The binder covers an acidic stretch of strand on the glycine cleavage system H protein, along with the adjoining loops and a little helix. It is an antibody Fv, and residues are numbered sequentially along each chain. All structures and binding effects described here come from computation, not experiment.

Target: MSIPTDRTYSETHEWLKVEGDVLTIGLTSYAVDQLTDVTFAEMQPVGTEIGAGDSIGEVESVKTSSDVYSPVGGEIIEVNDEVESSPEILNSDPFEAGWLVKIKISDQGSLGDAMDAEAYSASIA

Starting antibody: VH: QVQLQESGPGLVKPSQTLSLTCTVSGYSSGEPGRLNWIRQHPGKGLEWIGYIRPSGNTKYNPSLKSRVTISRDTSKNQFSLKLSSVTAADTAVYYCARTKGGKAYWGQGTLVTVSS VL: DVVMTQSPLSLPVTLGQPASISCRSSQSLLLLGGPATLEWFQQRPGQSPRLLIYGVSNRFSGVPDRFSGSGSGTDFTLKISRVEAEDVGVYYCYQKLDYPATFGQGTKLEIK

Modelled complex:
């Protein structure tokens, strides 16, 4: 699965798409492949205030559980209910249907350190 | 403020089922998080028993899995632990705890003694 | 199972002096190079455990800044810069990355 060029990437394997003051976060195909079959996902609810670097939720397979992190602080304004009801979407379509949350940014945090697609591809080679 | 309170019998006879309830307050039903049971044997450390999520999804410590059931009562903001076929080795202080991201809240703990 | 090994198990400290507690995991607690899910709990005498540190180095709300956490991979450290009388108790490291979630054996901190 190719790495989209319209967004940036964290070292913790979140993809980051900024549109105005709103950040959309999801997991890369690399992250999901390391988890194997995702059986559960749970995000913090709409209205939650988070600090930069905080957990926005968690994903889980049979053996492993992992938090999902945000590089920014702000308010969660949207959560993808389809992922919580059908977590296998993360395995089949992590970059589009598998988006997790949208955050209205109030603290840029480490967003400026994010990798472009080329740098990210090199980091996971 | 989230508060948790364990309740149940303090004395259980061997081979019977240990049954405890945790009542949670200050917590909206359906909020994300893990509703855990953890125990502490006399003179020993902490042992994770398992959790249940608001969705009903459970995970159990494999060492106890055949004897443990964790369930929730969505109408009462309660979740419970049942541990079957107990022996003296199950004597411990039992805690319920809610954990979520960078937050954790524990009950006061309740001592359960397994004795004839 | 991931084994969490703490040292020392008993830690007598003079008031006002620093303290350091080590925790080593039998497997890396890094998932995909990201922050570990390593937590530190404090249990004061006669009380239930309370969260001190989450995500290796983040202080939980209300935890004094004399407590700090560090480490990565398999090696983690909890430090108390100046021990106070209220710090007496048992300290546990905890991982929830790999099931079952597991605690270290505990480190009993005492004032000598």
């Amino acid at each position: 699965m190719s790495i989209p060029t319209d967004r940036t990437y964290s070292e913790t394997h979140e993809w980051l798409k900024v549109e105005g003051d709103v950040l959309t976060i999801g997991l890369t195909s690399y992250a999901v492949d390391q988890l194997t079959d995702v059986t559960f996902a749970e995000m913090q609810p709409v209205g939650t205030e988070i600090g930069a670097g905080d957990s926005i939720g968690e994903v889980e397979s049979v053996k492993t559980s992992s938090d999902v992190y945000s590089p920014v602080g702000g308010e969660i304004i949207e959560v993808n209910d389809e992922v919580e009801s059908s977590p296998e979407i993360l395995n089949s379509d992590p970059f589009e249907a598998g988006w997790l949350v949208k955050i209205k940014i109030s603290d840029q945090g480490s967003l400026g350190d994010a990798m472009d697609a080329e740098a990210y591809s090199a980091s996971i080679a | 403020q989230v508060q948790l309170q364990e309740s149940g019998p303090g004395l259980v006879k061997p081979s019977q089922t240990l049954s405890l309830t945790c009542t949670v307050s200050g917590y909206s039903s359906g909020e994300p998080g893990r509703l855990n049971w953890i125990r502490q044997h006399p003179g020993k450390g902490l042992e994770w028993i398992g959790y249940i999520r608001p969705s009903g999804n459970t995970k159990y410590n494999p060492s106890l899995k055949s004897r443990v059931t964790i369930s929730r009562d969505t109408s009462k903001n309660q979740f419970s632990l049942k541990l079957s076929s107990v022996t003296a080795a199950d004597t411990a202080v039992y805690y319920c705890a809610r954990t979520k991201g960078g937050k954790a809240y524990w009950g006061q703990g309740t001592l359960v003694t397994v004795s004839s | 199972d991931v084994v969490m090994t703490q040292s020392p198990l008993s830690l007598p400290v003079t008031l006002g002096q620093p303290a350091s507690i080590s925790c080593r995991s039998s497997q890396s607690l890094l998932l995909l190079g990201g922050p570990a899910t390593l937590e530190w709990f404090q249990q004061r005498p006669g009380q239930s455990p309370r969260l001190l540190i989450y995500g290796v180095s983040n202080r939980f709300s209300g935890v004094p800044d004399r407590f700090s956490g560090s480490g990565s991979g398999t090696d983690f450290t909890l430090k108390i810069s100046r021990v106070e009388a209220e710090d007496v108790g048992v300290y546990y490291c905890y991982q929830k990355l790999d099931y079952p979630a597991t605690f270290g054996q505990g480190t009993k901190l005492e004032i000598k």

Initially, the heavy chain faces target F40, E42, E58 and E60, while the light chain follows target K63 to S66. Each design is compared with the parent sequence, the best one so far.

The first design combines light-chain Y54F and L97F, and predicted affinity is about the same. Framework position 54 goes from no steady contact to grazing target G53. In CDR-L3, F97 packs on target S65 instead of T64 but keeps the backbone hydrogen bond to S65, which needs no particular side chain. Neither replacement is kept.

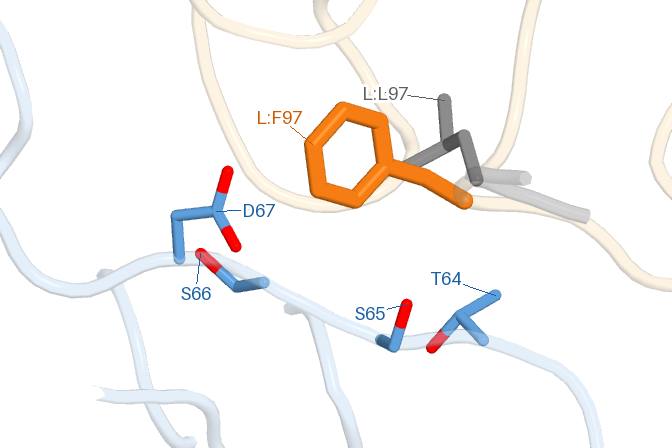
Light-chain L97F near target T64 to D67, with the old side chain gray, the new one orange and target residues blue. These views use one predicted model apiece and draw its polar contacts as dashes; the description keeps to bonds found in a majority of the models.

With light-chain K96R, predicted affinity is higher. Lysine and arginine both only brush target S65 from CDR-L3, so the contacts do not explain the gain, though arginine's broad charged group may suit the acidic surroundings. This becomes the parent sequence.

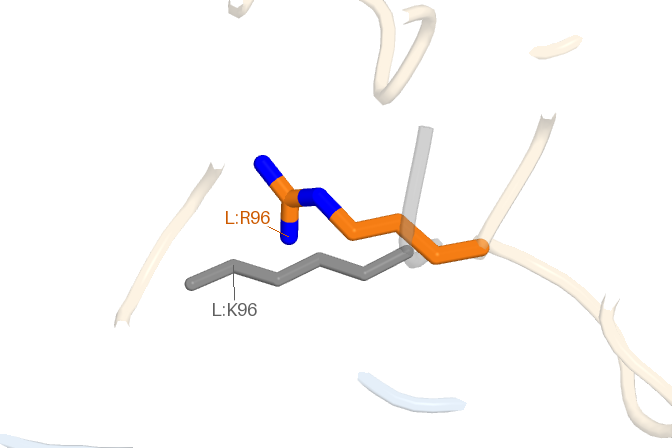
Light-chain K96R, with no target residue near enough to draw.

Heavy-chain R34S is predicted to bind worse. In the parent sequence, this CDR-H1 arginine forms salt bridges with target E58 and E60 and a hydrogen bond to S65. Serine makes no lasting contact, presumably because it is short and uncharged. R34 stays.

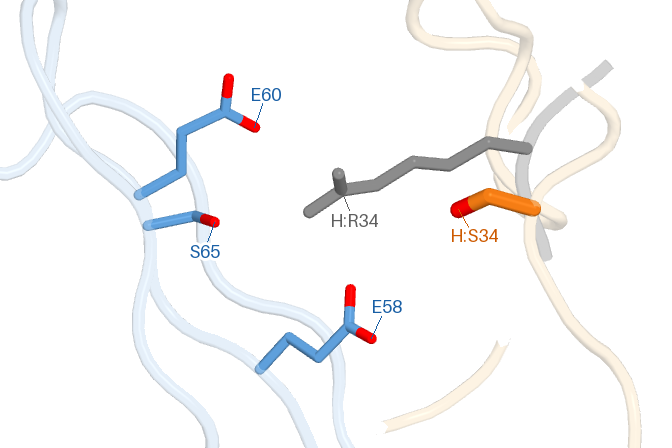
Heavy-chain R34S with target E58, E60 and S65.

Combining heavy-chain R34T with light-chain G34F and R96F gives much lower predicted affinity. The complex cannot be modelled reliably, so the new contacts are unknown. Two positive charges disappear, and a ring replaces a CDR-L1 glycine that skimmed target T12. Any of these could hurt, and all are dropped.

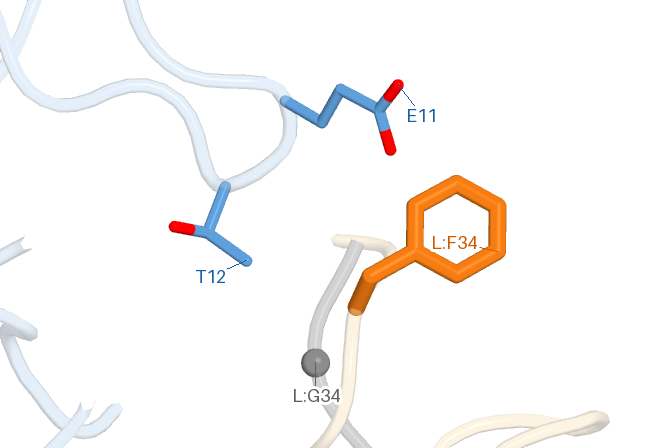
Light-chain G34F beside target E11 and T12.

A design with heavy-chain K59R and G101L plus light-chain Y99H is predicted to bind worse. In CDR-H2, R59 keeps the hydrogen bonds to the backbone of target S61 and V62 and adds a salt bridge to E60. In CDR-H3, L101 reaches target Y69. However, light-chain H99 retains only backbone bonds to target K63, losing tyrosine's hydrogen bond to E60 and its packing on E60, K63 and S65. That loss may outweigh the gains, and the parent sequence stands.

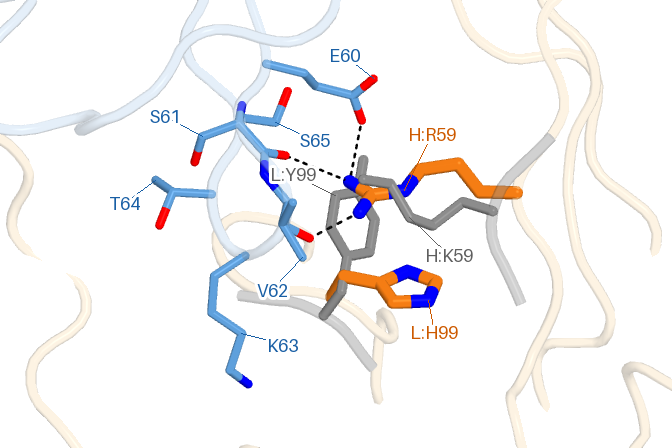
Light-chain Y99H and heavy-chain K59R along target E60 to S65.

Heavy-chain G101L with light-chain D98F and Y99F has higher predicted affinity. Where glycine hardly met target E58, L101 packs on S55, D67 and Y69. F98 trades aspartate's contact with target K63 and hydrogen bond to T64 for packing on T64, removing a negative charge near an acidic surface. F99 covers target E60, K63, T64 and S65, suggesting that tyrosine's hydroxyl is dispensable. The credit cannot be divided, and all three enter the parent sequence.

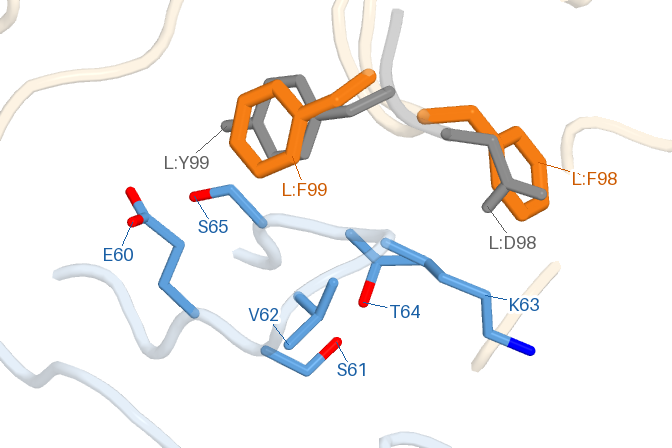
Light-chain Y99F and D98F along target E60 to S65.

Light-chain F99A alone is predicted to bind much worse. The backbone bond to target K63 survives, but all of the ring's packing goes, as does a bond from heavy-chain G33 to target E42. A large ring lying across this loop appears important, so F99 remains.

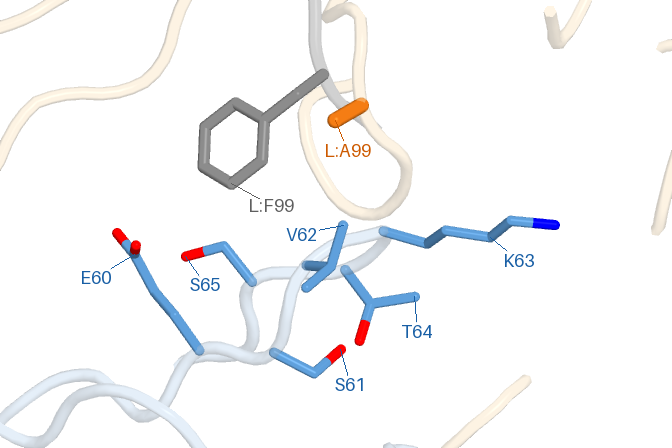
Light-chain F99A with target E60 to S65.

Heavy-chain P32Q and S55Q, together with light-chain L31I, leave predicted affinity essentially unchanged. The glutamines add hydrogen bonds to the target's M43 backbone and to E42, but heavy-chain G33 and R53 lose their bonds to E42. Light-chain I31 gives up leucine's packing on target T64. Gains and losses seem to cancel, and nothing is carried forward.

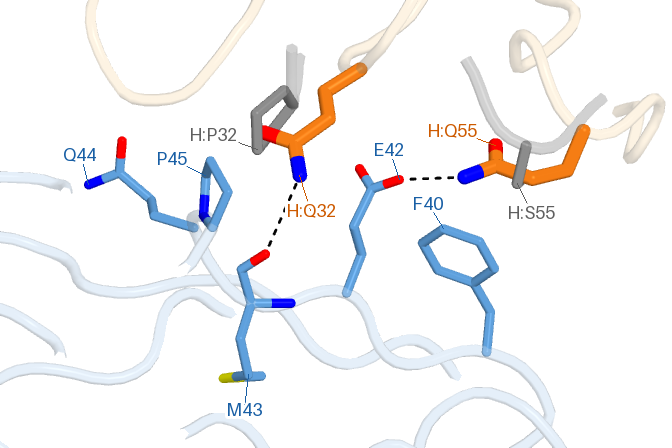
Heavy-chain P32Q and S55Q near target F40 and E42 to P45.

For heavy-chain R53Y, predicted affinity is far lower. This CDR-H2 arginine packs on target F40, bonds to S65 and forms salt bridges with E42, E58 and E60. Tyrosine packs on F40 and E60 and bonds to E60, but has no charge to offer the glutamates. The antibody also shifts, losing the contacts of heavy-chain P32 and G33 with target E42. R53 is retained.

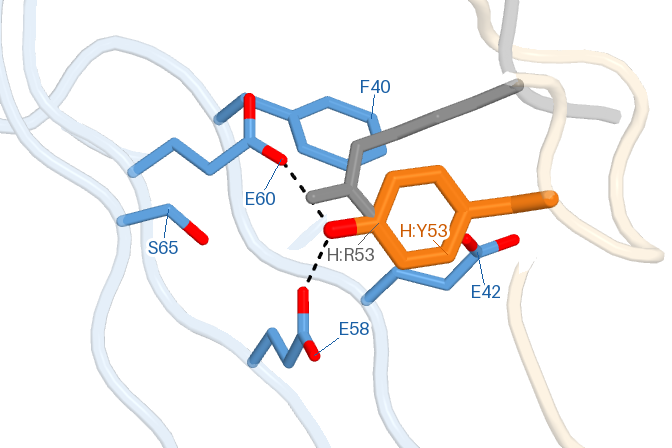
Heavy-chain R53Y among target F40, E42, E58, E60 and S65.

The combination of heavy-chain N57D with light-chain L97H and F99V is predicted to bind far worse. D57 largely loses asparagine's contact with target F40 and brings negative charge toward an acidic patch. H97 adds contacts with target S65 and S66, but V99 packs only on K63. The missing ring is a plausible cause, given the alanine result, though it is not isolated here. The set is discarded.

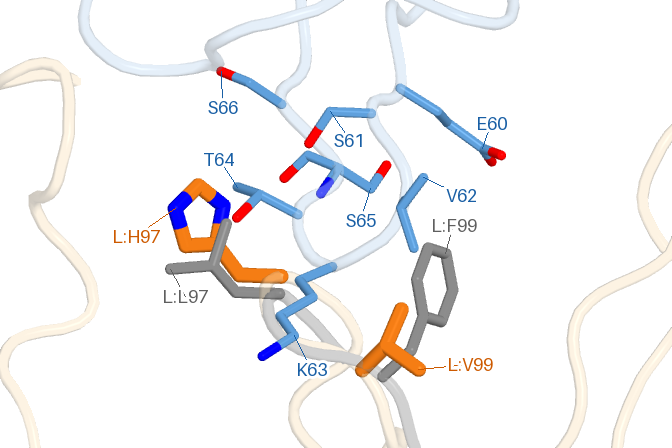
Light-chain F99V and L97H along target E60 to S66.

Predicted affinity is lower with heavy-chain Y51Q and L101M plus light-chain P35A. Q51 preserves tyrosine's hydrogen bond to target E60, M101 exchanges target D67 and Y69 for Q44, and light-chain A35 replaces packing on Y69 with a backbone bond. Heavy-chain S55 and N57 both lose contact with target F40, which may contribute. The parent sequence is unchanged.

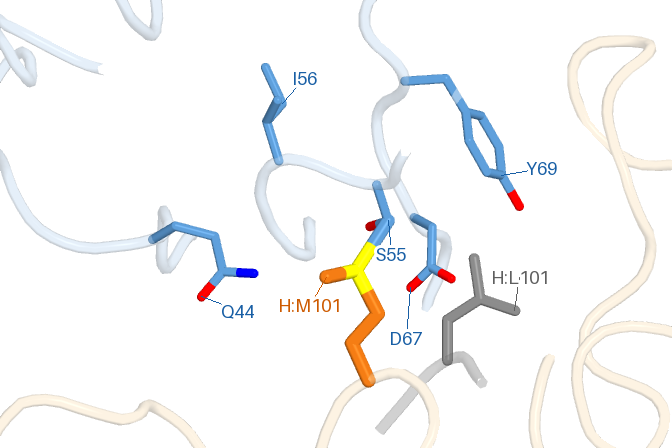
Heavy-chain L101M with target Q44, S55, I56, D67 and Y69.

Pairing heavy-chain L101G with light-chain P35G gives a design predicted to bind better. Both glycines merely graze the target, giving up leucine's packing on S55, D67 and Y69 and proline's on Y69. The contacts do not account for this result, although added flexibility might let the loops settle. Both glycines join the parent sequence.

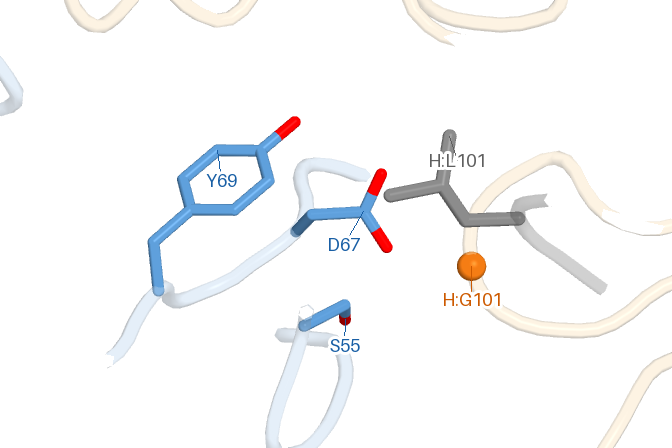
Heavy-chain L101G near target S55, D67 and Y69.

In this new background, heavy-chain R53Y has much lower predicted affinity. Tyrosine packs on target F40, E42 and E60 and bonds to E60, but arginine's three salt bridges are gone. The repeated result suggests that packing cannot substitute for charge here, and R53 stays.

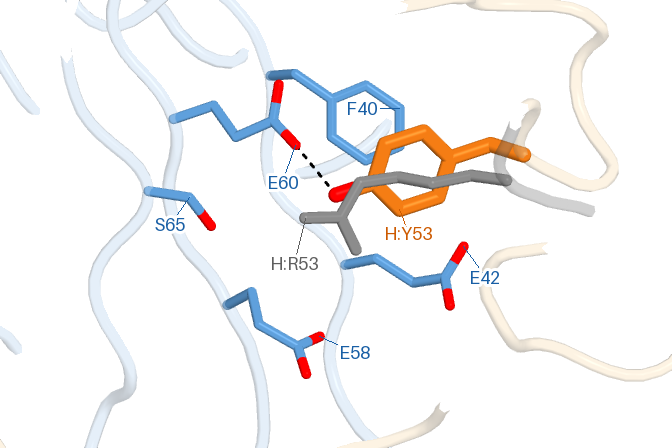
Heavy-chain R53Y with target F40, E42, E58, E60 and S65.

Heavy-chain N57Y, K100N and G101L together are predicted to bind better. Asparagine at 57 only packed on target F40, whereas tyrosine packs on F40 and E60 and hydrogen-bonds to T39 and E60. N100 keeps lysine's bond to target Q44. L101 now lies on target Q44 and S55 to E58, a different footprint from before. The broader coverage may explain the gain, though no single replacement can claim it. All three are kept.

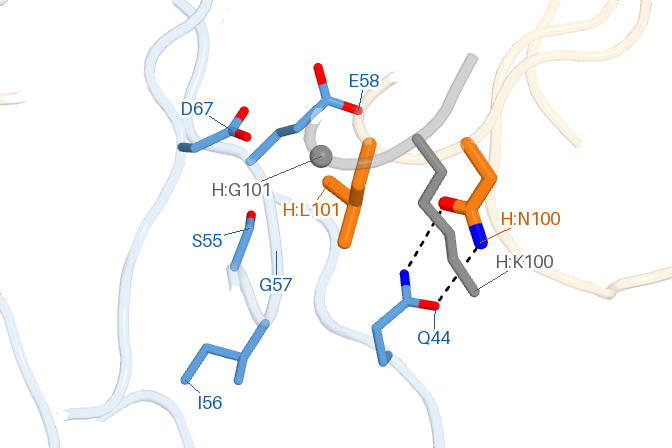
Heavy-chain G101L and K100N near target Q44, S55 to E58 and D67.

This is the best design overall, with a confidently modelled interface and far higher predicted affinity than the start. It carries heavy-chain N57Y, K100N and G101L, and light-chain P35G, K96R, D98F and Y99F.

Final antibody: VH: QVQLQESGPGLVKPSQTLSLTCTVSGYSSGEPGRLNWIRQHPGKGLEWIGYIRPSGYTKYNPSLKSRVTISRDTSKNQFSLKLSSVTAADTAVYYCARTNLGKAYWGQGTLVTVSS VL: DVVMTQSPLSLPVTLGQPASISCRSSQSLLLLGGGATLEWFQQRPGQSPRLLIYGVSNRFSGVPDRFSGSGSGTDFTLKISRVEAEDVGVYYCYQRLFFPATFGQGTKLEIK

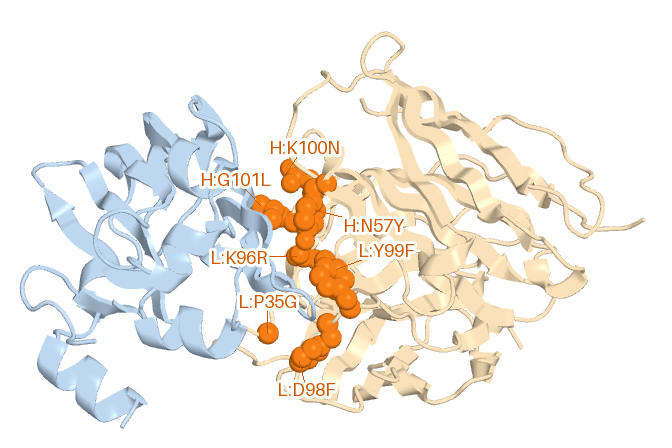
The final complex, with the target pale blue, the binder pale orange and side chains that differ from the start as orange spheres.

The predictions favor positive charge facing the target's acidic strands. That means arginine at heavy-chain 53 for target E42, E58 and E60, at heavy-chain 34 for E58, and at light-chain 96, which ends up pairing with E58 and D67. They also favor a large aromatic ring at light-chain 99, spanning target E60 and K63 to S65, beside backbone hydrogen bonds from light-chain 97 and 99.

Heavy-chain Y57 and light-chain F98 and G35 are supported only in combination, and leucine at heavy-chain 101 appears in both better and worse designs. The changes to avoid are neutral side chains in place of heavy-chain R34 or R53, and small ones at light-chain 99. Extra contacts elsewhere do not by themselves ensure higher predicted affinity.